# Mutating an antibody Fv against MecI

The target is the methicillin resistance regulatory protein MecI from Staphylococcus aureus.

Target sequence: MDNKTYEISSAEWEVMNIIWMKKYASANNIIEEIQMQKDWSPKTIRTLITRLYKKGFIDRKKDNKIFQYYSLVEESDIKYKTSKNFINKVYKGGFNSLVLNFVEKEDLSQDEIEELRNILNKK

Starting Fv, numbered sequentially along each chain: VH: QVQLVQSGAEVKKPGSSVKVSCKASGGSFSDFAISWVRQAPGQGLEYLGYINPLYGITNYNEKFKGRVTITADKSTSTAYMELSSLRSEDTAVYYCARIEGADPASESTTFVWGQGTMVTVSS VL: DVVMTQSPLSLPVTLGQPASISCRSSQSLLFIDGDSLLNWFQQRPGQSPRRLIYKASNRDSGVPDRFSGSGSGTDFTLKISRVEAEDVGVYYCMQNAQYPFTFGQGTKLEIK

Here is the predicted structure of the unmutated complex.
Amino acid sequence: MDNKTYEISSAEWEVMNIIWMKKYASANNIIEEIQMQKDWSPKTIRTLITRLYKKGFIDRKKDNKIFQYYSLVEESDIKYKTSKNFINKVYKGGFNSLVLNFVEKEDLSQDEIEELRNILNKK
Amino acid sequence: QVQLVQSGAEVKKPGSSVKVSCKASGGSFSDFAISWVRQAPGQGLEYLGYINPLYGITNYNEKFKGRVTITADKSTSTAYMELSSLRSEDTAVYYCARIEGADPASESTTFVWGQGTMVTVSS
Amino acid sequence: DVVMTQSPLSLPVTLGQPASISCRSSQSLLFIDGDSLLNWFQQRPGQSPRRLIYKASNRDSGVPDRFSGSGSGTDFTLKISRVEAEDVGVYYCMQNAQYPFTFGQGTKLEIK
């Protein structure tokens, strides 16, 4: 059951991704970007923006007579926290257990394995 | 029924810091934003900022730039407001509160204020 | 910052008579969803504030129906249809349409 929480919903992530991409975005900018890929009404999109504002993820300021929306959180920070919480909830061994599960199920290509290996070697 | 209980009155010297606590009981701590508001003696209300406890997202009034820090400890259901570089003008009652914007899905939910914490700044 | 201006600042009222408090904002409080994000708070003597009205006209839970809010955009009104002794206190409007949230100066309601 969906409860009244501060979590970012699936639909709200679409809005956040656009705001992070643009750094500053008007409501019309956000509507236009979403409507390139989704059949959502402008009213629906304005509702999502309003929910994110009330949840404290975005703020707005007037620039040249038009409100511009911007994020109060860094994209990497919130994506990390959200992923970490999911991994810790589902995988008791944390990230290592997640990777092991994908390796054991042969869901990672050799290119993906090599990319991970390269990233780890830079540490 | 949510209740907010604040720490006791404090007397501070100019240039020092104060940290006021706000303990929530009788409800979920991380589901709602905690706001901080102050009231100088005989004067009106002034908003300091808020914290979204789920992700630790804060938004501060620029008037207090660099002097106010709002934090939350989920393990003790307690929010904190710290004000540094205190001046005599910072003498006020400091309130924590759950105000509109914490739960966009339940507009009729009543939010509550703490009892207030008197902070006196004098030499 | 959005400046919130209340009038009157002092409001002596005869018990049982109506009262009306005005609040004007320096910018429209209309949000993109069509709601005006204006709140009214009551602070009784010696007490913490209490929310009465949100979104300009919605009464909060447990608020008597003699309190009503109206207005949109920049001009808002709080009305008390019949003032009771317990209504003594200071009334504040507050906007949450743009950060930082800001309050009016307050209106002190007294029984004359």

All structures and binding outcomes here are computed, and none has been checked by experiment.

## Round 1: VL I32D

What happens when an isoleucine in CDR-L1 becomes aspartate?

Result: VL I32D leaves computed binding about the same. The isoleucine rests against MecI R46, I49 and Y69, whereas aspartate forms a salt bridge with R46 and a hydrogen bond to Y69. The polar gains may simply offset the lost packing. The starting Fv remains the working design.

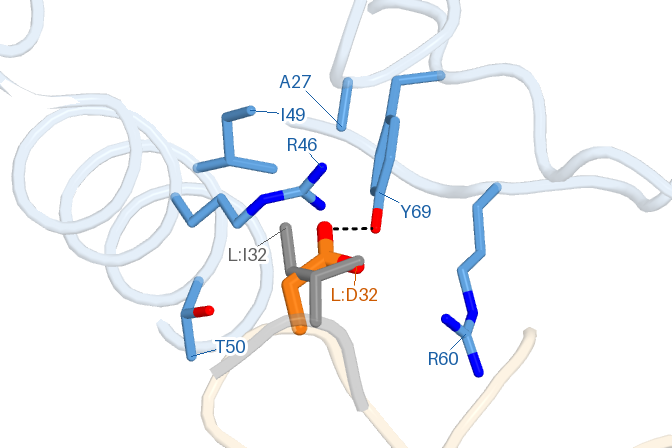
VL I32D near MecI R46, I49 and Y69, with the old side chain gray, the new one orange and target residues blue. Each close-up shows one of several predicted models, with close polar atoms joined by dashes; some don't hold up in repeat predictions, and the text doesn't count them.

## Round 2: VH G101L

How does CDR-H3 respond to leucine in place of glycine?

Result: Computed binding holds steady with VH G101L. Glycine only grazes MecI Y6, while leucine meets K54 and K55 through packing and backbone hydrogen bonds. However, VH A33 and VH N52 lose contacts with MecI Y6, which may cancel the benefit. The mutation is set aside.

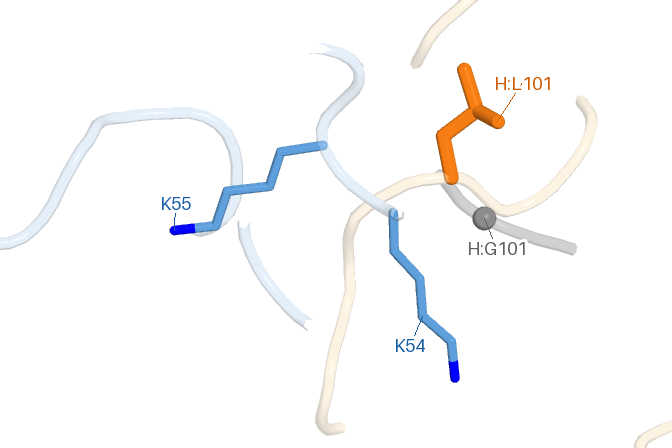
VH G101L beside MecI K54 and K55.

## Round 3: VH A33L, VH G101L, VH A102E and VL A97L

What do three leucines and a glutamate do together?

Result: Combining VH A33L, G101L and A102E with VL A97L makes little difference to computed binding. VH L33 trades a backbone hydrogen bond to MecI Y6 for packing against Y6 and K55. VH L101 and E102 shift from MecI Y6 to K54, the glutamate forming a salt bridge, and VL L97 adds packing against MecI R60. Losses, including VL I32's contacts with MecI I49 and Y69, may balance these gains. The set is not kept.

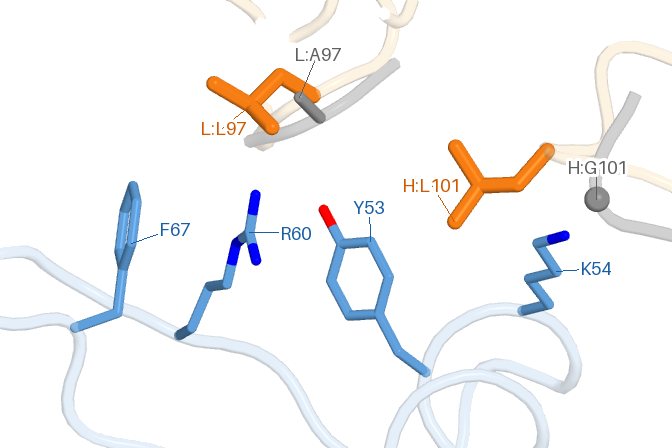
VL A97L and VH G101L with MecI Y53, K54, R60 and F67.

## Round 4: VH G101L, VL I32D, VL N96T and VL A97L

What if the CDR-H3 leucine accompanies three VL mutations?

Result: Computed binding goes up with VH G101L plus VL I32D, N96T and A97L, and all four enter the working design.

In CDR-L3, VL L97 keeps alanine's backbone hydrogen bond to MecI R60 and adds packing against F67, while VL T96 loses asparagine's backbone bond to MecI Y53. VH L101 only brushes the target, and VL D32 has no lasting contact. Nearby, VL F31 moves from MecI T50 and Y53 to F67, and VL Y99 settles against MecI Y53. Hydrophobic packing around F67 is a plausible cause, but no single mutation can take the credit.

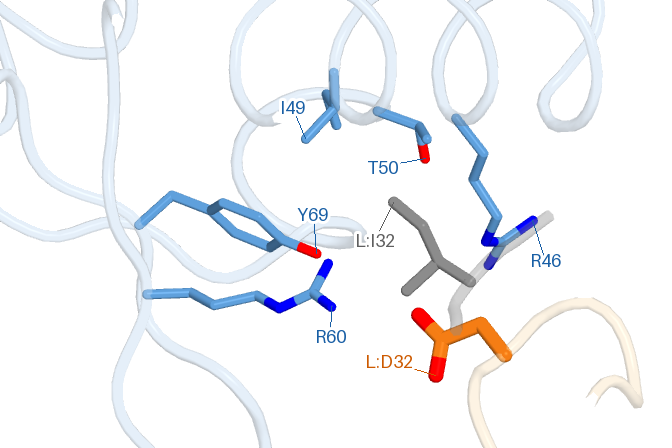
VL I32D with MecI R46, I49, T50, R60 and Y69.

## Round 5: VL Y99H

How does a smaller, more polar ring fare in CDR-L3?

Result: VL Y99H sends computed binding down. Tyrosine lies against MecI Y53 and D59. Histidine hydrogen-bonds to both but packs only against Y53, and VH Y50 loses its bond to the backbone of MecI G56. The broader ring may be worth more than the new hydrogen bonds, and tyrosine stays.

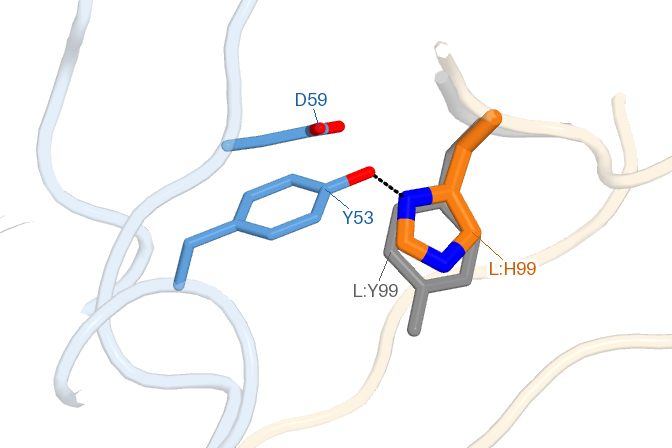
VL Y99H beside MecI Y53 and D59.

## Round 6: VH A105Q

What comes of a longer, polar side chain at this CDR-H3 position?

Result: With VH A105Q, computed binding is essentially unchanged. Alanine has no stable contact, while glutamine reaches MecI R51 with a hydrogen bond. Such a bond may gain little over bonding to water. The working design keeps alanine.

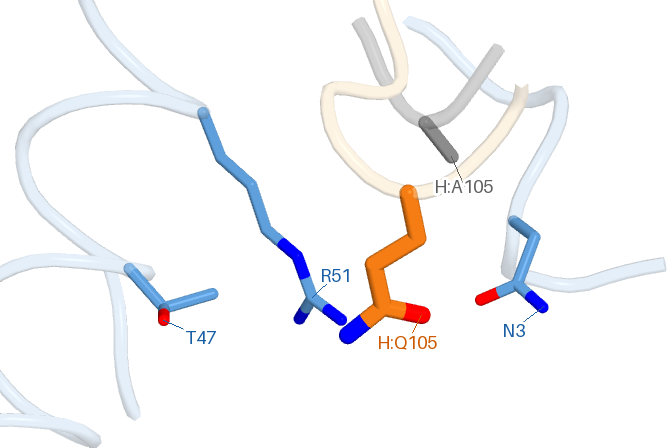
VH A105Q with MecI N3, T47 and R51.

## Round 7: VL L97D

What if aspartate replaces the CDR-L3 leucine near MecI R60?

Result: Computed binding goes down sharply with VL L97D. Leucine packs against MecI F67 and bonds to R60 through its backbone, but the aspartate variant cannot be placed reliably. Since alanine is tolerated in the starting Fv, the likely problem is a charge beside a hydrophobic ring. Leucine stays.

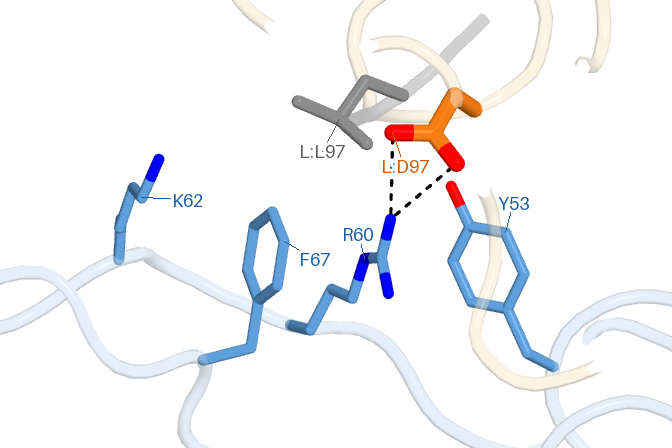
VL L97D with MecI Y53, R60, K62 and F67.

## Round 8: VH A102Y

How does an aromatic ring compare with alanine in CDR-H3?

Result: VH A102Y takes computed binding far down and is dropped. Alanine just skims MecI K54. The tyrosine variant has no trustworthy binding pose, so crowding of the loop is only a guess at the cause.

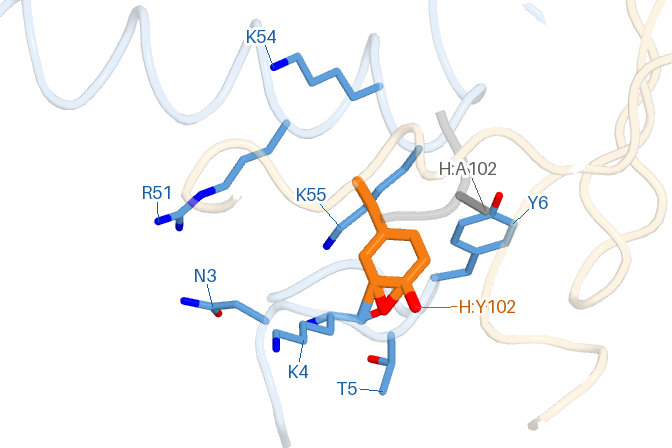
VH A102Y near MecI Y6, R51, K54 and K55, with the old binder laid onto the new pose.

## Round 9: VL Y99R

What does a positive charge do opposite MecI D59?

Result: Computed binding goes down with VL Y99R. Arginine still packs against MecI Y53, bonds to its backbone and replaces tyrosine's packing on D59 with a salt bridge. As with histidine, added polar contacts seem not to make up for the tyrosine ring, which is retained.

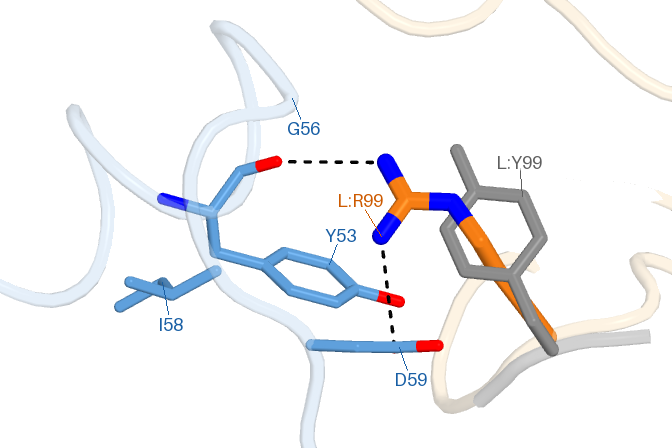
VL Y99R with MecI Y53, G56, I58 and D59.

## Round 10: VL Q98W

What happens when glutamine in CDR-L3 gives way to tryptophan?

Result: VL Q98W drives computed binding steeply down. Glutamine lightly touches MecI Y53, R60, K62 and F67. A rigid double ring may not fit among them, although the new pose is too uncertain to tell. The working design keeps glutamine.

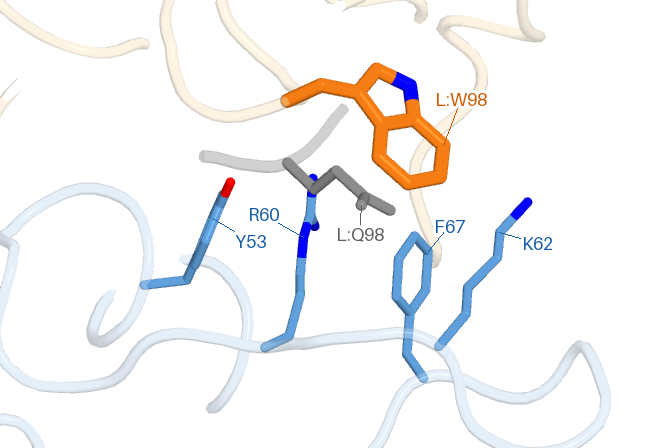
VL Q98W among MecI Y53, R60, K62 and F67.

## Round 11: VH A33L

What does the CDR-H1 leucine do as a single mutation?

Result: Computed binding goes up by a large margin, and VH A33L joins the working design. Alanine makes no consistent contact at this stage, whereas leucine reaches MecI Y6, K55 and G56. It probably fills a gap at little cost to its neighbours. The same mutation is part of the neutral set in round 3, so its value appears to depend on context.

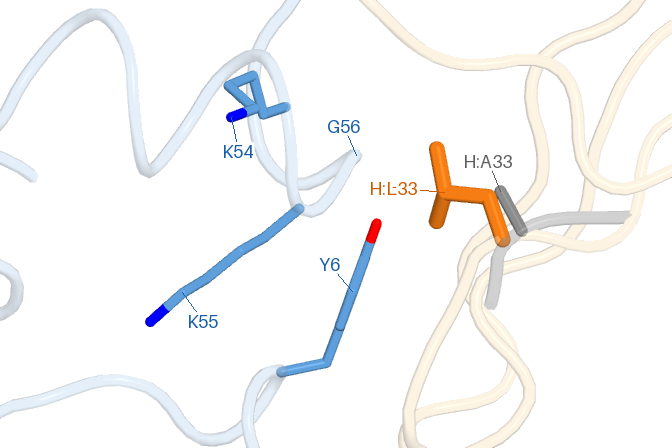
VH A33L with MecI Y6, K54, K55 and G56.

## Round 12: VH A102E

How does glutamate compare with alanine at this CDR-H3 position?

Result: VH A102E leaves computed binding about level and is not adopted. Neither residue holds a contact with the target, and the salt bridge to MecI K54 from round 3 does not return. Unlike tyrosine, flexible glutamate may be able to stay out of the way.

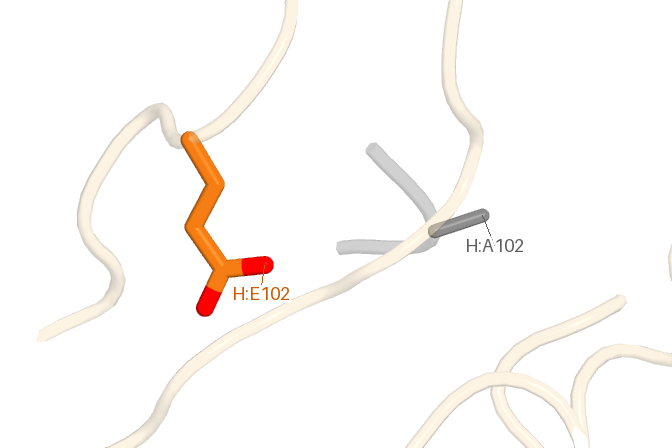
VH A102E, with the old binder laid onto the new pose and no MecI residue close enough to draw.

## Round 13: VH S106D

What if a CDR-H3 serine near MecI K54 becomes acidic?

Result: Computed binding hardly moves with VH S106D. Serine brushes MecI K54, and aspartate finds no regular partner, so a nearby opposite charge does not guarantee a salt bridge. Serine remains.

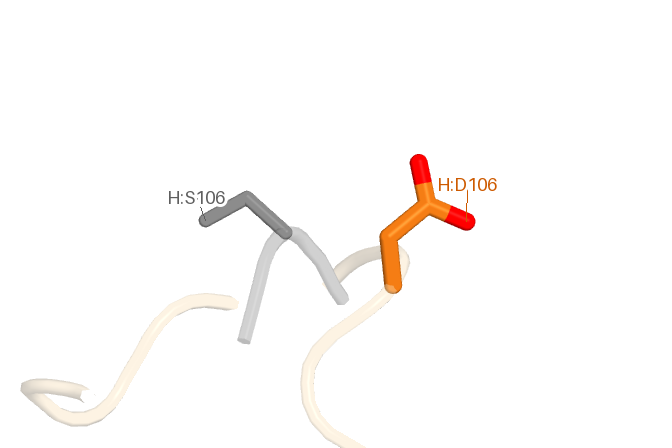
VH S106D, with the old binder overlaid on the new pose and no MecI residue in range.

## Round 14: VH F32V

What follows from shrinking a CDR-H1 phenylalanine to valine?

Result: VH F32V brings no clear change in computed binding. Valine packs against MecI Y6, which phenylalanine only grazes, but VH L33 loses its own packing there. Contact seems to be redistributed with no net gain, and phenylalanine stays.

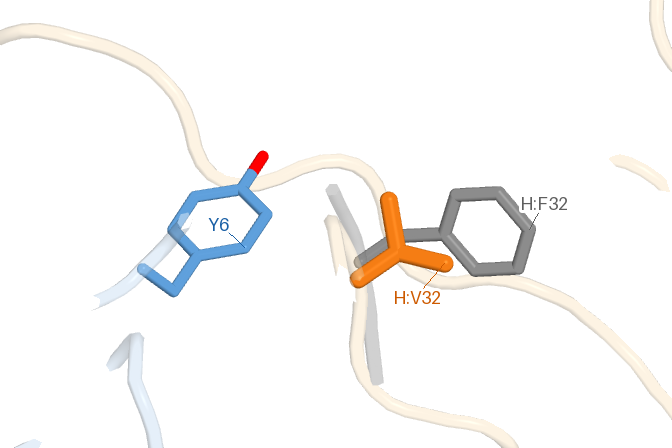
VH F32V beside MecI Y6.

## Round 15: VL D35V

What does replacing a CDR-L1 aspartate with valine do?

Result: Computed binding goes up slightly with VL D35V, which is carried forward. Neither residue keeps in contact with the target. VH L101 gains a backbone hydrogen bond to MecI K54, hinting at an indirect effect, but the contacts give no firm explanation.

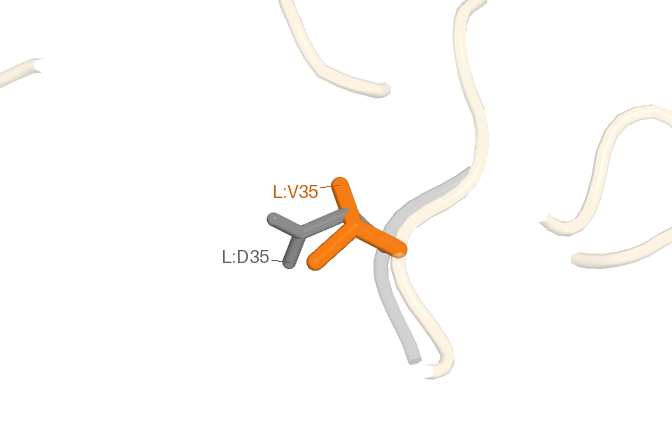
VL D35V, with no MecI residue near enough to show.

## The resulting design

The best design carries VH A33L and G101L with VL I32D, D35V, N96T and A97L. Its computed binding is far above that of the starting Fv.

Final sequences: VH: QVQLVQSGAEVKKPGSSVKVSCKASGGSFSDFLISWVRQAPGQGLEYLGYINPLYGITNYNEKFKGRVTITADKSTSTAYMELSSLRSEDTAVYYCARIELADPASESTTFVWGQGTMVTVSS VL: DVVMTQSPLSLPVTLGQPASISCRSSQSLLFDDGVSLLNWFQQRPGQSPRRLIYKASNRDSGVPDRFSGSGSGTDFTLKISRVEAEDVGVYYCMQTLQYPFTFGQGTKLEIK

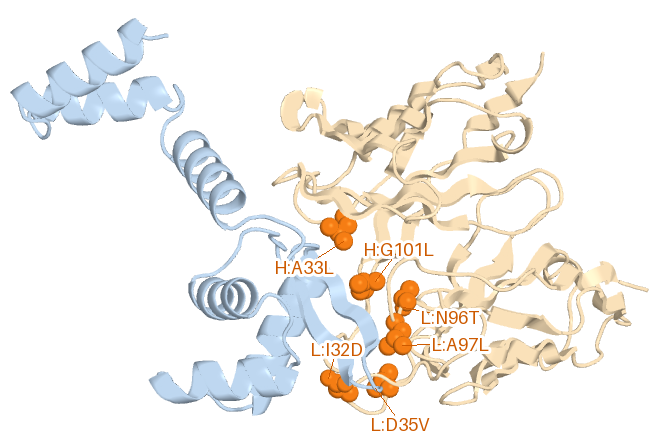
The final complex, with MecI pale blue, the Fv pale orange and side chains that differ from the start as orange spheres.

## What MecI wants from a binder

The predictions favor well-fitted hydrophobic and aromatic side chains. The clearest case is leucine at VH 33, against MecI Y6, K55 and G56. They also favor tyrosine at VL 99 against MecI Y53, and an uncharged residue at VL 97, where leucine joins VL F31 on MecI F67.

Several positions that are not varied also carry the modelled interface. VH Y55 and I57 cover the hydrophobic patch of MecI F57, V73 and I78, while VH Y50, N52 and N59 supply hydrogen bonds. Acidic residues pair with basic ones, VH D103 with MecI K54 and the introduced VL D32 with MecI R46, although no single mutation that adds a salt bridge at its own position raises computed binding.

The predictions argue against aspartate at VL 97, bulky rings at VL 98 or VH 102, and histidine or arginine at VL 99. Overall, they favor filling gaps while preserving the packing already in place.